# A nanobody against an Imm1 family immunity protein

The surface we are looking at belongs to an Imm1 family immunity protein from Actinomyces. The nanobody covered a patch of strands and loops, where acidic side chains lay among aromatic rings and prolines. No assay was run: the structures were predicted, and every outcome was computed from them.

The target: MTERKDADMSAKHTVSWDDESGGHDSTESVDTIDLLIRKLNGLSRNCVMIFDDPQTIGVGGGENGKVIVYRTEDGATFYNLIGDQKADGTTELFACGQPGEFPDRTIVDIGIAALAVREFLSGKPSSFVWEMDE

The starting nanobody: EVQLLESGGGEVQPGGSLRLSCAASGFTISDYWMSWYRQAPGKQREWVSTISTSGRIWYAESVKGRFTISRDNAKNTLYLQMSSLRAEDTAVYYCARDLGFSSGNPLGDIDVWGQGTLVTVKP

The two are predicted to dock like this:
């Protein structure tokens, strides 16, 4: 018999997310949040926001497996996860209830976003590049 | 001076139609992302529809299939054709010039708002 190591952290996080029936608020484990991120499709499922006081971290998009990841402490100053630092184009995404035009260098694959969020919630030093949005 | 002026609001019965107009001055609307927002009494302002500079169009799920955004470049005017109106569509509707770039800000990068036009759908 294999002893199941409970990967559930003692911490649960307040999360806002959407699906075909509209927006939802809930309290979820890191593993459930990871699943919600991986279900983003840029249509009915286009936003997962995690409230980790004093910060909010959000993942928006999902069209063609592409998302943006941002964090903010005050709703006014934003930091973006950077993917390909040398990309110089833009992509139109529908993210967190709104369409927008995002620099390609801030667009990452869903898998990368899920890893970045898990790392952030773990409290470990970031292995990802974040840039303040000017 | 950049300005947006909405018109076309009014009172209608459920199932009715209205066409909102937003006259732009001081800039060319086809050079910008243009959006409609609405704010119902006691609620936060919410996004309704956007047309991008490339002509791509998005709608909030609550209005999809009932509302149509368009623009007339010759008149420098943005439109929102509303049909099959419901009581929950009652709100002040705002035209907005959207810079298009977003960093996850829930209100986007709106730099110009119109004054709003009231739409009332009778219960």
């Amino acid at each position: 018999m294999t002893e199941r190591k409970d990967a559930d952290m003692s911490a649960k996080h307040t999360v806002s997310w959407d699906d075909e029936s509209g927006g939802h608020d809930s309290t979820e484990s890191v593993d459930t949040i990871d699943l919600l991120i991986r279900k983003l499709n840029g249509l009915s499922r286009n936003c997962v926001m995690i409230f980790d006081d004093p910060q909010t971290i959000g993942v928006g998009g999902g069209e063609n497996g592409k998302v943006i990841v941002y964090r903010t402490e005050d709703g006014a100053t934003f930091y973006n996860l950077i993917g390909d630092q040398k990309a110089d184009g833009t992509t139109e995404l529908f993210a967190c209830g709104q369409p927008g035009e995002f620099p390609d260098r801030t667009i990452v694959d869903i898998g990368i976003a899920a890893l970045a969020v898990r790392e952030f919630l773990s409290g470990k030093p970031s292995s990802f590049v974040w840039e303040m949005d000017e | 001076e950049v300005q947006l002026l909405e018109s076309g609001g009014g009172e209608v019965q459920p199932g009715g139609s209205l066409r909102l107009s937003c006259a732009a001055s001081g800039f060319t609307i086809s050079d910008y992302w243009m959006s409609w927002y609405r704010q119902a009494p006691g609620k936060q302002r919410e996004w309704v529809s956007t047309i991008s500079t490339s002509g791509r169009i998005w709608y909030a799920e609550s209005v999809k299939g009932r509302f149509t955004i368009s623009r007339d470049n010759a008149k420098n005017t943005l439109y929102l054709q509303m049909s099959s109106l419901r009581a929950e569509d009652t709100a002040v509707y705002y035209c907005a010039r959207d810079l298009g770039f977003s960093s996850g800000n829930p209100l986007g990068d709106i730099d110009v708002w119109g004054q709003g036009t009231l739409v009332t759908v009778k219960p």

Numbering runs sequentially along each chain, not by an antibody scheme. Each mutant was compared with the parent, the best design up to that point.

## CDR1 and CDR3 along the target's strands

Let's begin with W33R+L107H. Trp33, in the binder's CDR1, lay against the target's Glu92, Pro99, Gly100 and Glu101, while Leu107 in CDR3 grazed target Gln98. Predicted affinity decreased. The mutant could not be placed reliably, and the pair alone could not tell us which mutation mattered.

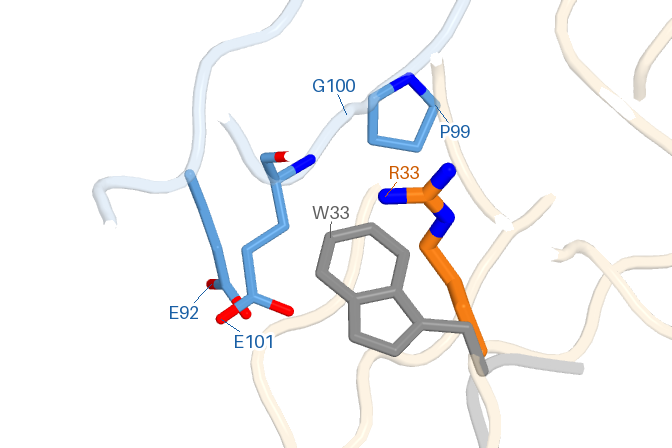
W33R, with the old side chain gray, the new one orange, and target Glu92, Pro99, Gly100 and Glu101 blue. These views use one predicted model apiece and draw its polar contacts as dashes; some don't hold up in repeat predictions, and the text doesn't count them.

Now take W33R alone, replacing that same ring. Predicted affinity again decreased, with no dependable binding geometry. Arginine might seem suited to two glutamates, but it probably could not replace the broad, flat face of tryptophan.

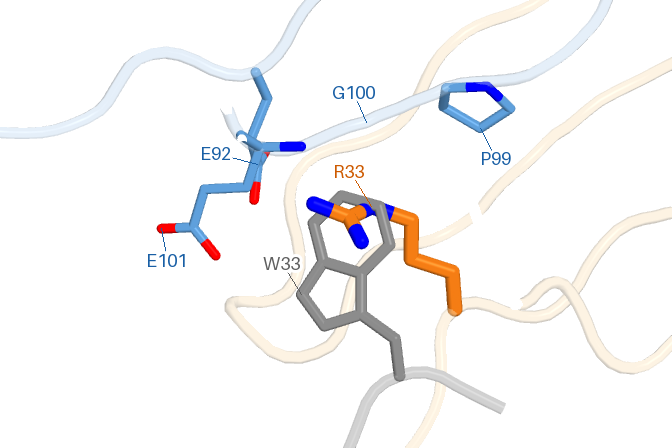
W33R beside target Glu92, Pro99, Gly100 and Glu101.

G100P+G104Q changed two CDR3 glycines. Gly100 made a backbone-to-backbone hydrogen bond with target Glu101, and Gly104 brushed target Tyr70 and Phe78. Predicted affinity was about the same, and the parent stayed. Proline, which has no amide hydrogen, rested on Glu101 without that bond, and the glutamine just reached target Ala76 and Phe78. Gains and losses elsewhere may have balanced out.

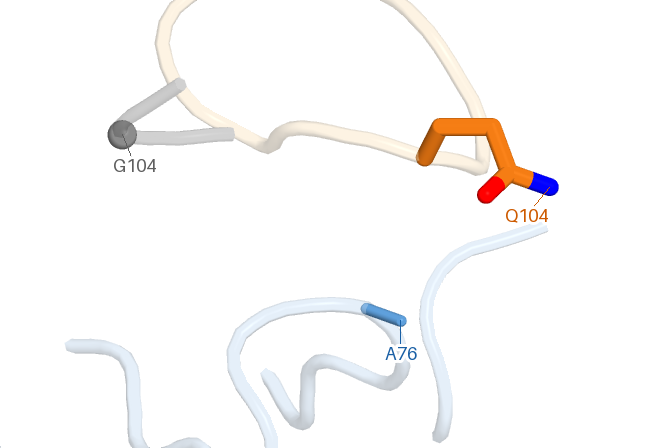
G104Q near target Ala76, with the old binder laid onto the new pose.

## CDR2, its neighbours and the acidic side chains

Ser52, in CDR2, hydrogen-bonded to target Glu92. With S52H, predicted affinity decreased and the complex became uncertain. The ring was perhaps too bulky for a site that had held a small hydroxyl.

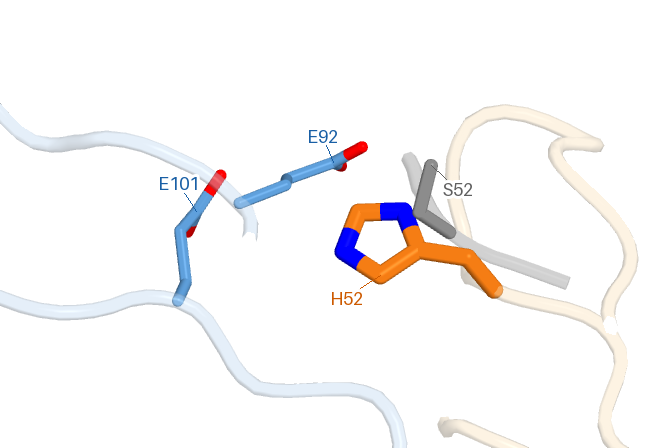
S52H with target Glu92 and Glu101.

W58F altered the CDR2 tryptophan that covered target Glu92, Phe94 and Pro99. The result was a decrease in predicted affinity, with no trustworthy structure to inspect. Being aromatic was apparently not enough, and the larger ring system may have been needed.

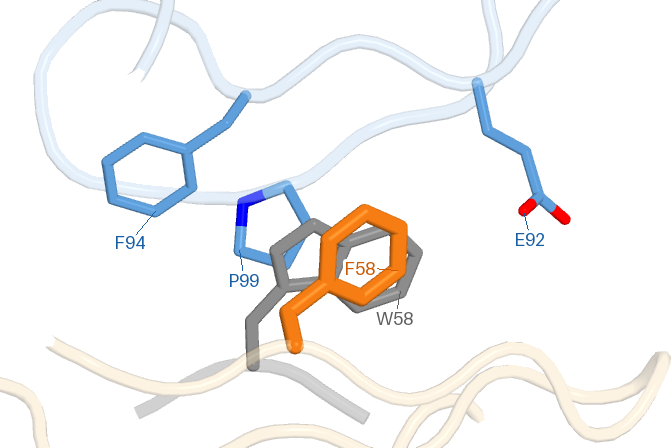
W58F against target Glu92, Phe94 and Pro99.

W58F+S103R paired that mutation with one at CDR3's Ser103, which touched and hydrogen-bonded to target Asp133. Predicted affinity decreased here too, and the binder's position was unresolved. Arginine could in principle pair with aspartate, but it did not rescue W58F.

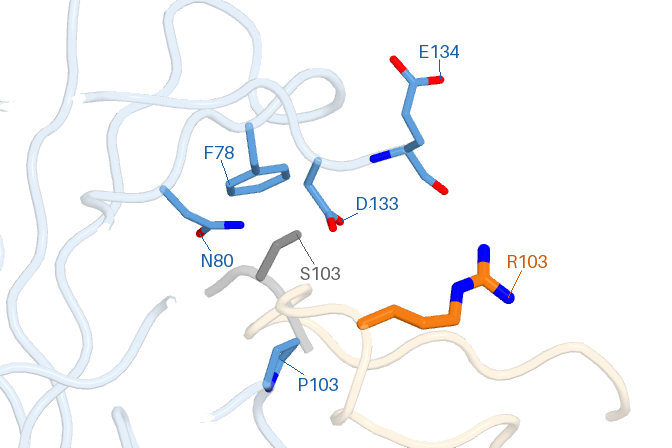
S103R laid onto the earlier design's pose, near target Phe78, Asn80, Asp133 and Glu134.

W33R+S54H changed two binder residues that met target Glu92, Trp33 by packing and Ser54 by a hydrogen bond. Predicted affinity fell, and no clear arrangement emerged. Since W33R was harmful alone, we cannot judge the histidine from this.

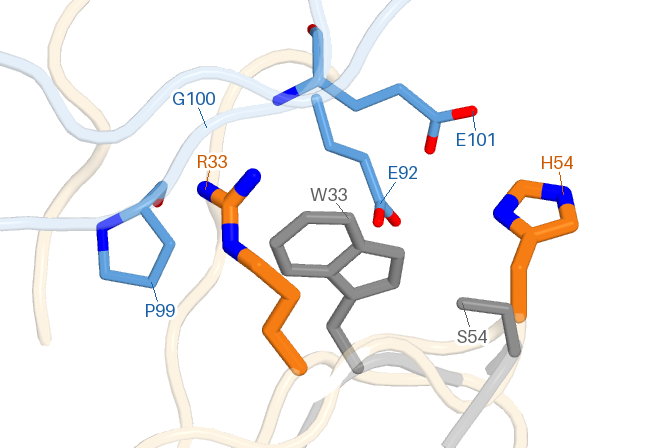
W33R+S54H with target Glu92, Pro99, Gly100 and Glu101.

G104D put a carboxylate in CDR3, where glycine had lightly touched target Tyr70 and Phe78. This decreased predicted affinity and left the contacts uncertain. A negative charge may have been unwelcome by those rings on an already acidic surface.

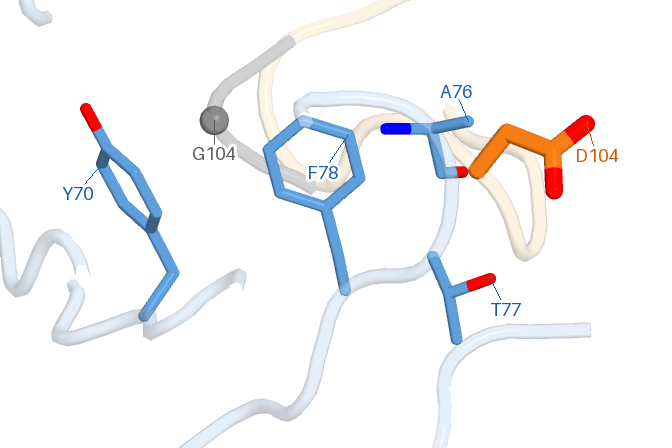
G104D laid onto the earlier design's pose, beside target Tyr70, Ala76, Thr77 and Phe78.

Next came W58S+S103Y, replacing the binder's tryptophan over target Phe94 and Pro99 and its serine at target Asp133. Predicted affinity went down, without a credible model of the complex. Losing the tryptophan was a plausible cause, given W58F, although neither mutation was tested alone.

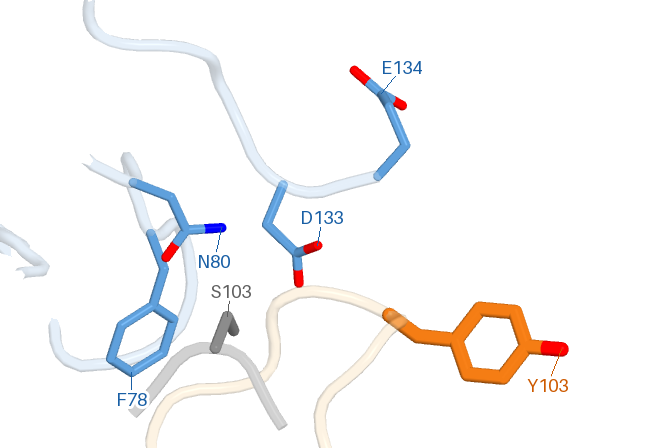
S103Y laid onto the earlier design's pose, among target Phe78, Asn80, Asp133 and Glu134.

Let's return to binder Ser52 and its hydrogen bond to target Glu92, this time with S52T. Predicted affinity decreased, and the binding mode was unclear. Threonine keeps a hydroxyl, so even its extra methyl group may have been too much.

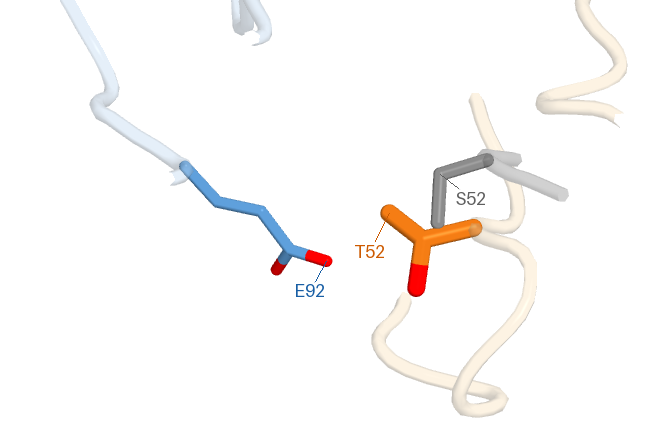
S52T next to target Glu92.

S52D offered the same target glutamate an aspartate in place of the serine. Again predicted affinity dropped, with no reliable placement. Charge repulsion probably contributed, but all three replacements were larger than serine, which suggested limited room.

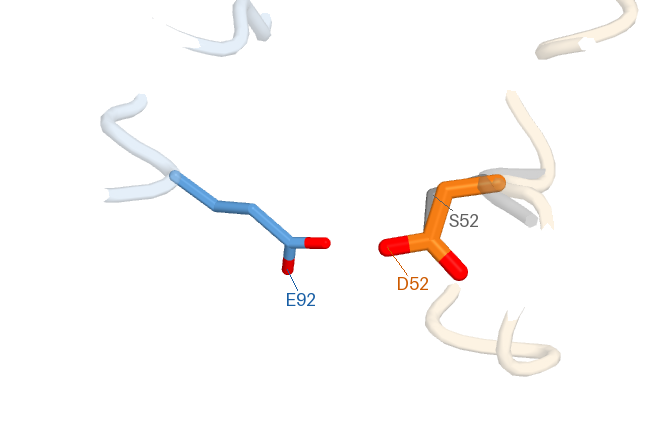
S52D laid onto the earlier design's pose, by target Glu92.

S54Y replaced the other CDR2 serine bonded to target Glu92. A decrease in predicted affinity followed, and the structure was too uncertain to read. Tyrosine carries its hydroxyl much farther from the backbone, perhaps too far to make that bond.

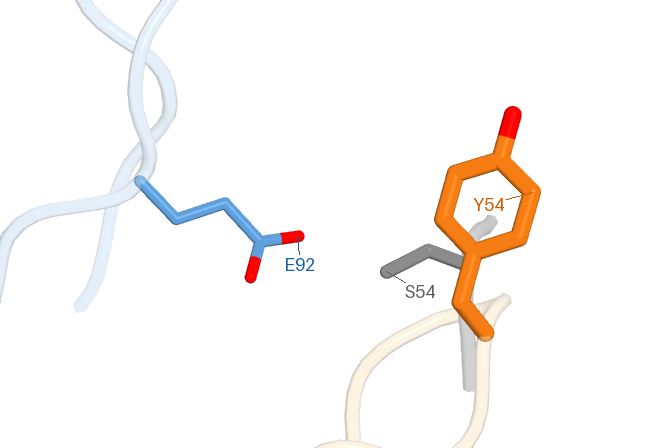
S54Y next to target Glu92.

## Along the CDR3 loop

L107E placed a charge where the binder's leucine had skimmed target Gln98. Predicted affinity was essentially unchanged, so the parent was retained. The glutamate found no lasting partner, and the binder's framework Trp47 lost contact with target Gly97 and Gln98. This side chain seemed to contribute little.

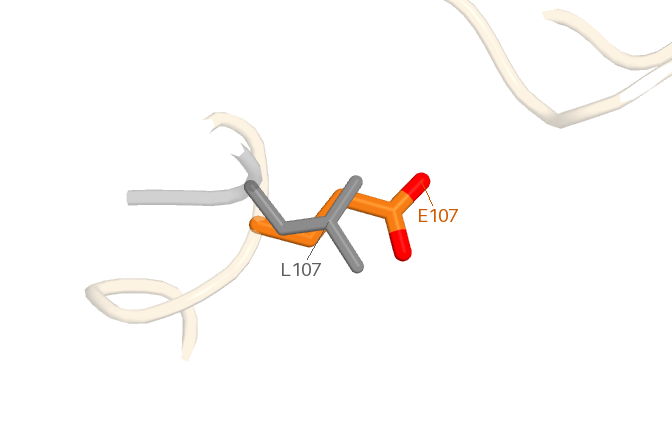
L107E, with the old binder laid onto the new pose and no target residue close enough to draw.

What about F101K? The binder's Phe101 rested on target Thr90 and Pro103. Predicted affinity increased, and this mutant became the parent. The lysine itself only grazed target Glu101. Elsewhere, binder Arg56 gained a hydrogen bond to the backbone of target Glu92 and binder Pro106 met target Cys96, while the binder's Trp47 and Ser103 each lost some packing. A positive charge may have suited the acidic surroundings, though the direct contacts did not explain the gain.

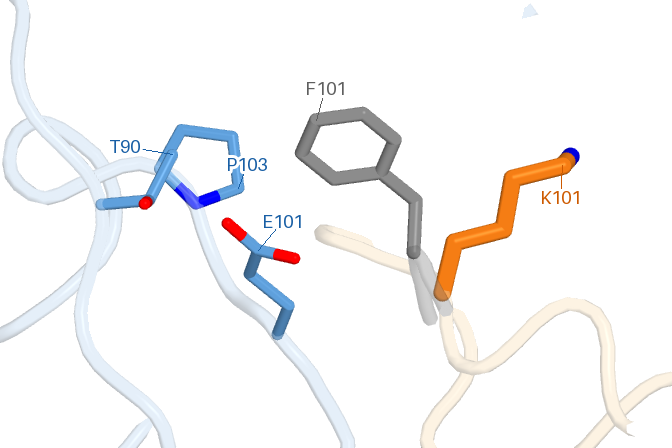
F101K with target Thr90, Glu101 and Pro103.

N105I changed a binder asparagine that leaned on target Phe78. Predicted affinity increased, and the mutation was carried forward. Isoleucine contacted target Tyr70, Phe78 and Asp133, although the binder's framework Tyr37 lost its hydrogen bond to target Gln98. A branched hydrocarbon probably matched the two aromatic rings better than a polar amide had.

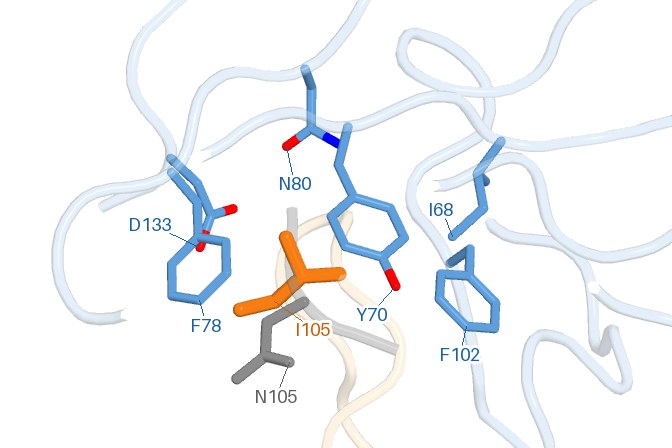
N105I among target Ile68, Tyr70, Phe78, Asn80, Phe102 and Asp133.

In K101R+G108P, the binder's outgoing lysine and glycine had made glancing contact with target Glu101 and Gln98, respectively. The pair increased predicted affinity and gave us a new parent. Arginine stayed at the fringe of Glu101, whereas proline settled against Gln98. Proline may also have stiffened the loop, but we cannot credit either mutation separately.

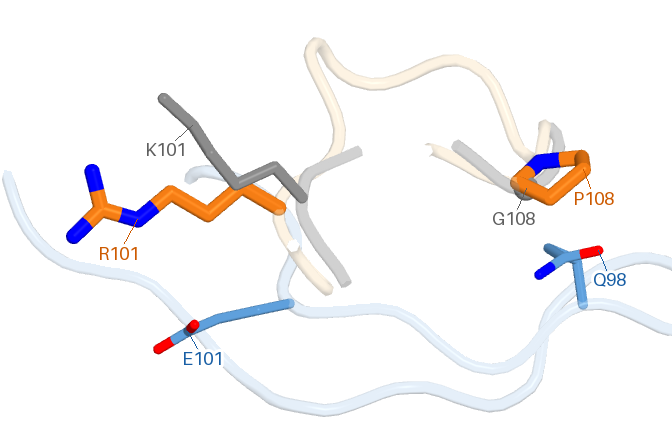
K101R+G108P with target Gln98 and Glu101.

Now consider G104F. In this parent, the backbone of binder Gly104 hydrogen-bonded to target Asn80. Predicted affinity decreased, and the parent stood. Phenylalanine kept that bond and pressed against target Phe78, Asn80 and Asp133, while binder Ile105 lost its contact with Asp133. The added packing did not explain the decrease. Since glutamine had been tolerated here alongside G100P, the ring may have disturbed the fit in a way a flexible, neutral chain did not.

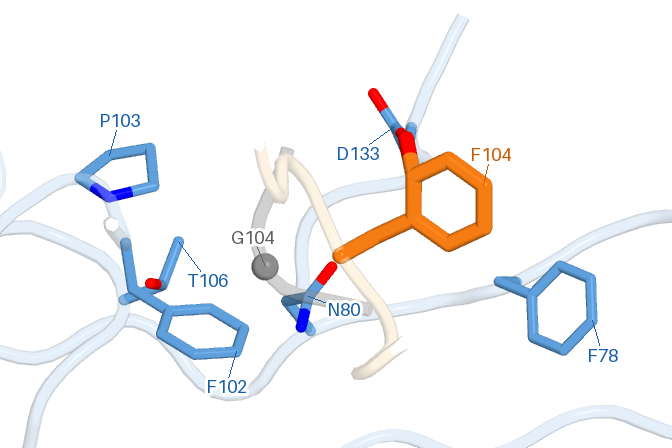
G104F near target Phe78, Asn80, Phe102 and Asp133.

## The whole interface

The best design carried F101R+N105I+G108P, and its predicted affinity was far higher than that of the start.

Its sequence: EVQLLESGGGEVQPGGSLRLSCAASGFTISDYWMSWYRQAPGKQREWVSTISTSGRIWYAESVKGRFTISRDNAKNTLYLQMSSLRAEDTAVYYCARDLGRSSGIPLPDIDVWGQGTLVTVKP

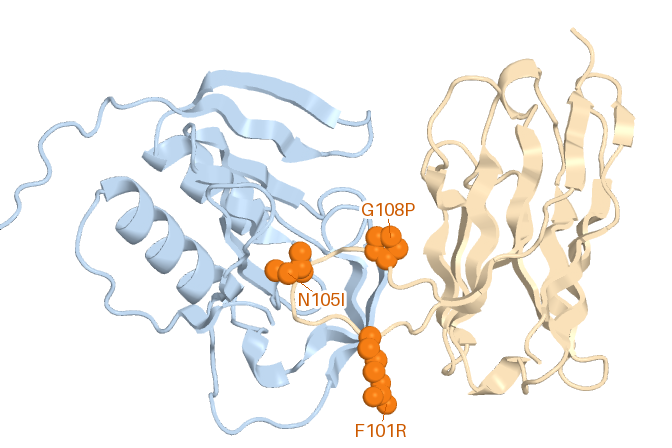
The final complex, with the target pale blue, the binder pale orange and the side chains of F101R+N105I+G108P as orange spheres.

So what does this target want? The predictions favored broad aromatic cover over its Glu92, Phe94 and Pro99, supplied by the binder's Trp33, Trp47 and Trp58. Binder Arg56 formed salt bridges with target Glu63 and Glu92, and binder Ser54 hydrogen-bonded to the latter. Serine was also preferred at binder position 52, although its initial hydrogen bond was not among the final contacts.

In CDR3, the backbones of Gly100 and Ser102 paired with target Glu101, Gly104 bonded to target Asn80, and Ser103 to target Asp133. Nonpolar side chains supplied much of the packing: binder Ile105 on target Tyr70 and Phe78, and binder Pro106 among target Ile68, Tyr70 and Phe102. A positive residue was favored at binder position 101, in the best design together with proline at 108.

The predictions argued against replacing the binder's Trp33 or Trp58, enlarging its serines at 52 and 54, and putting aspartate or phenylalanine at its position 104.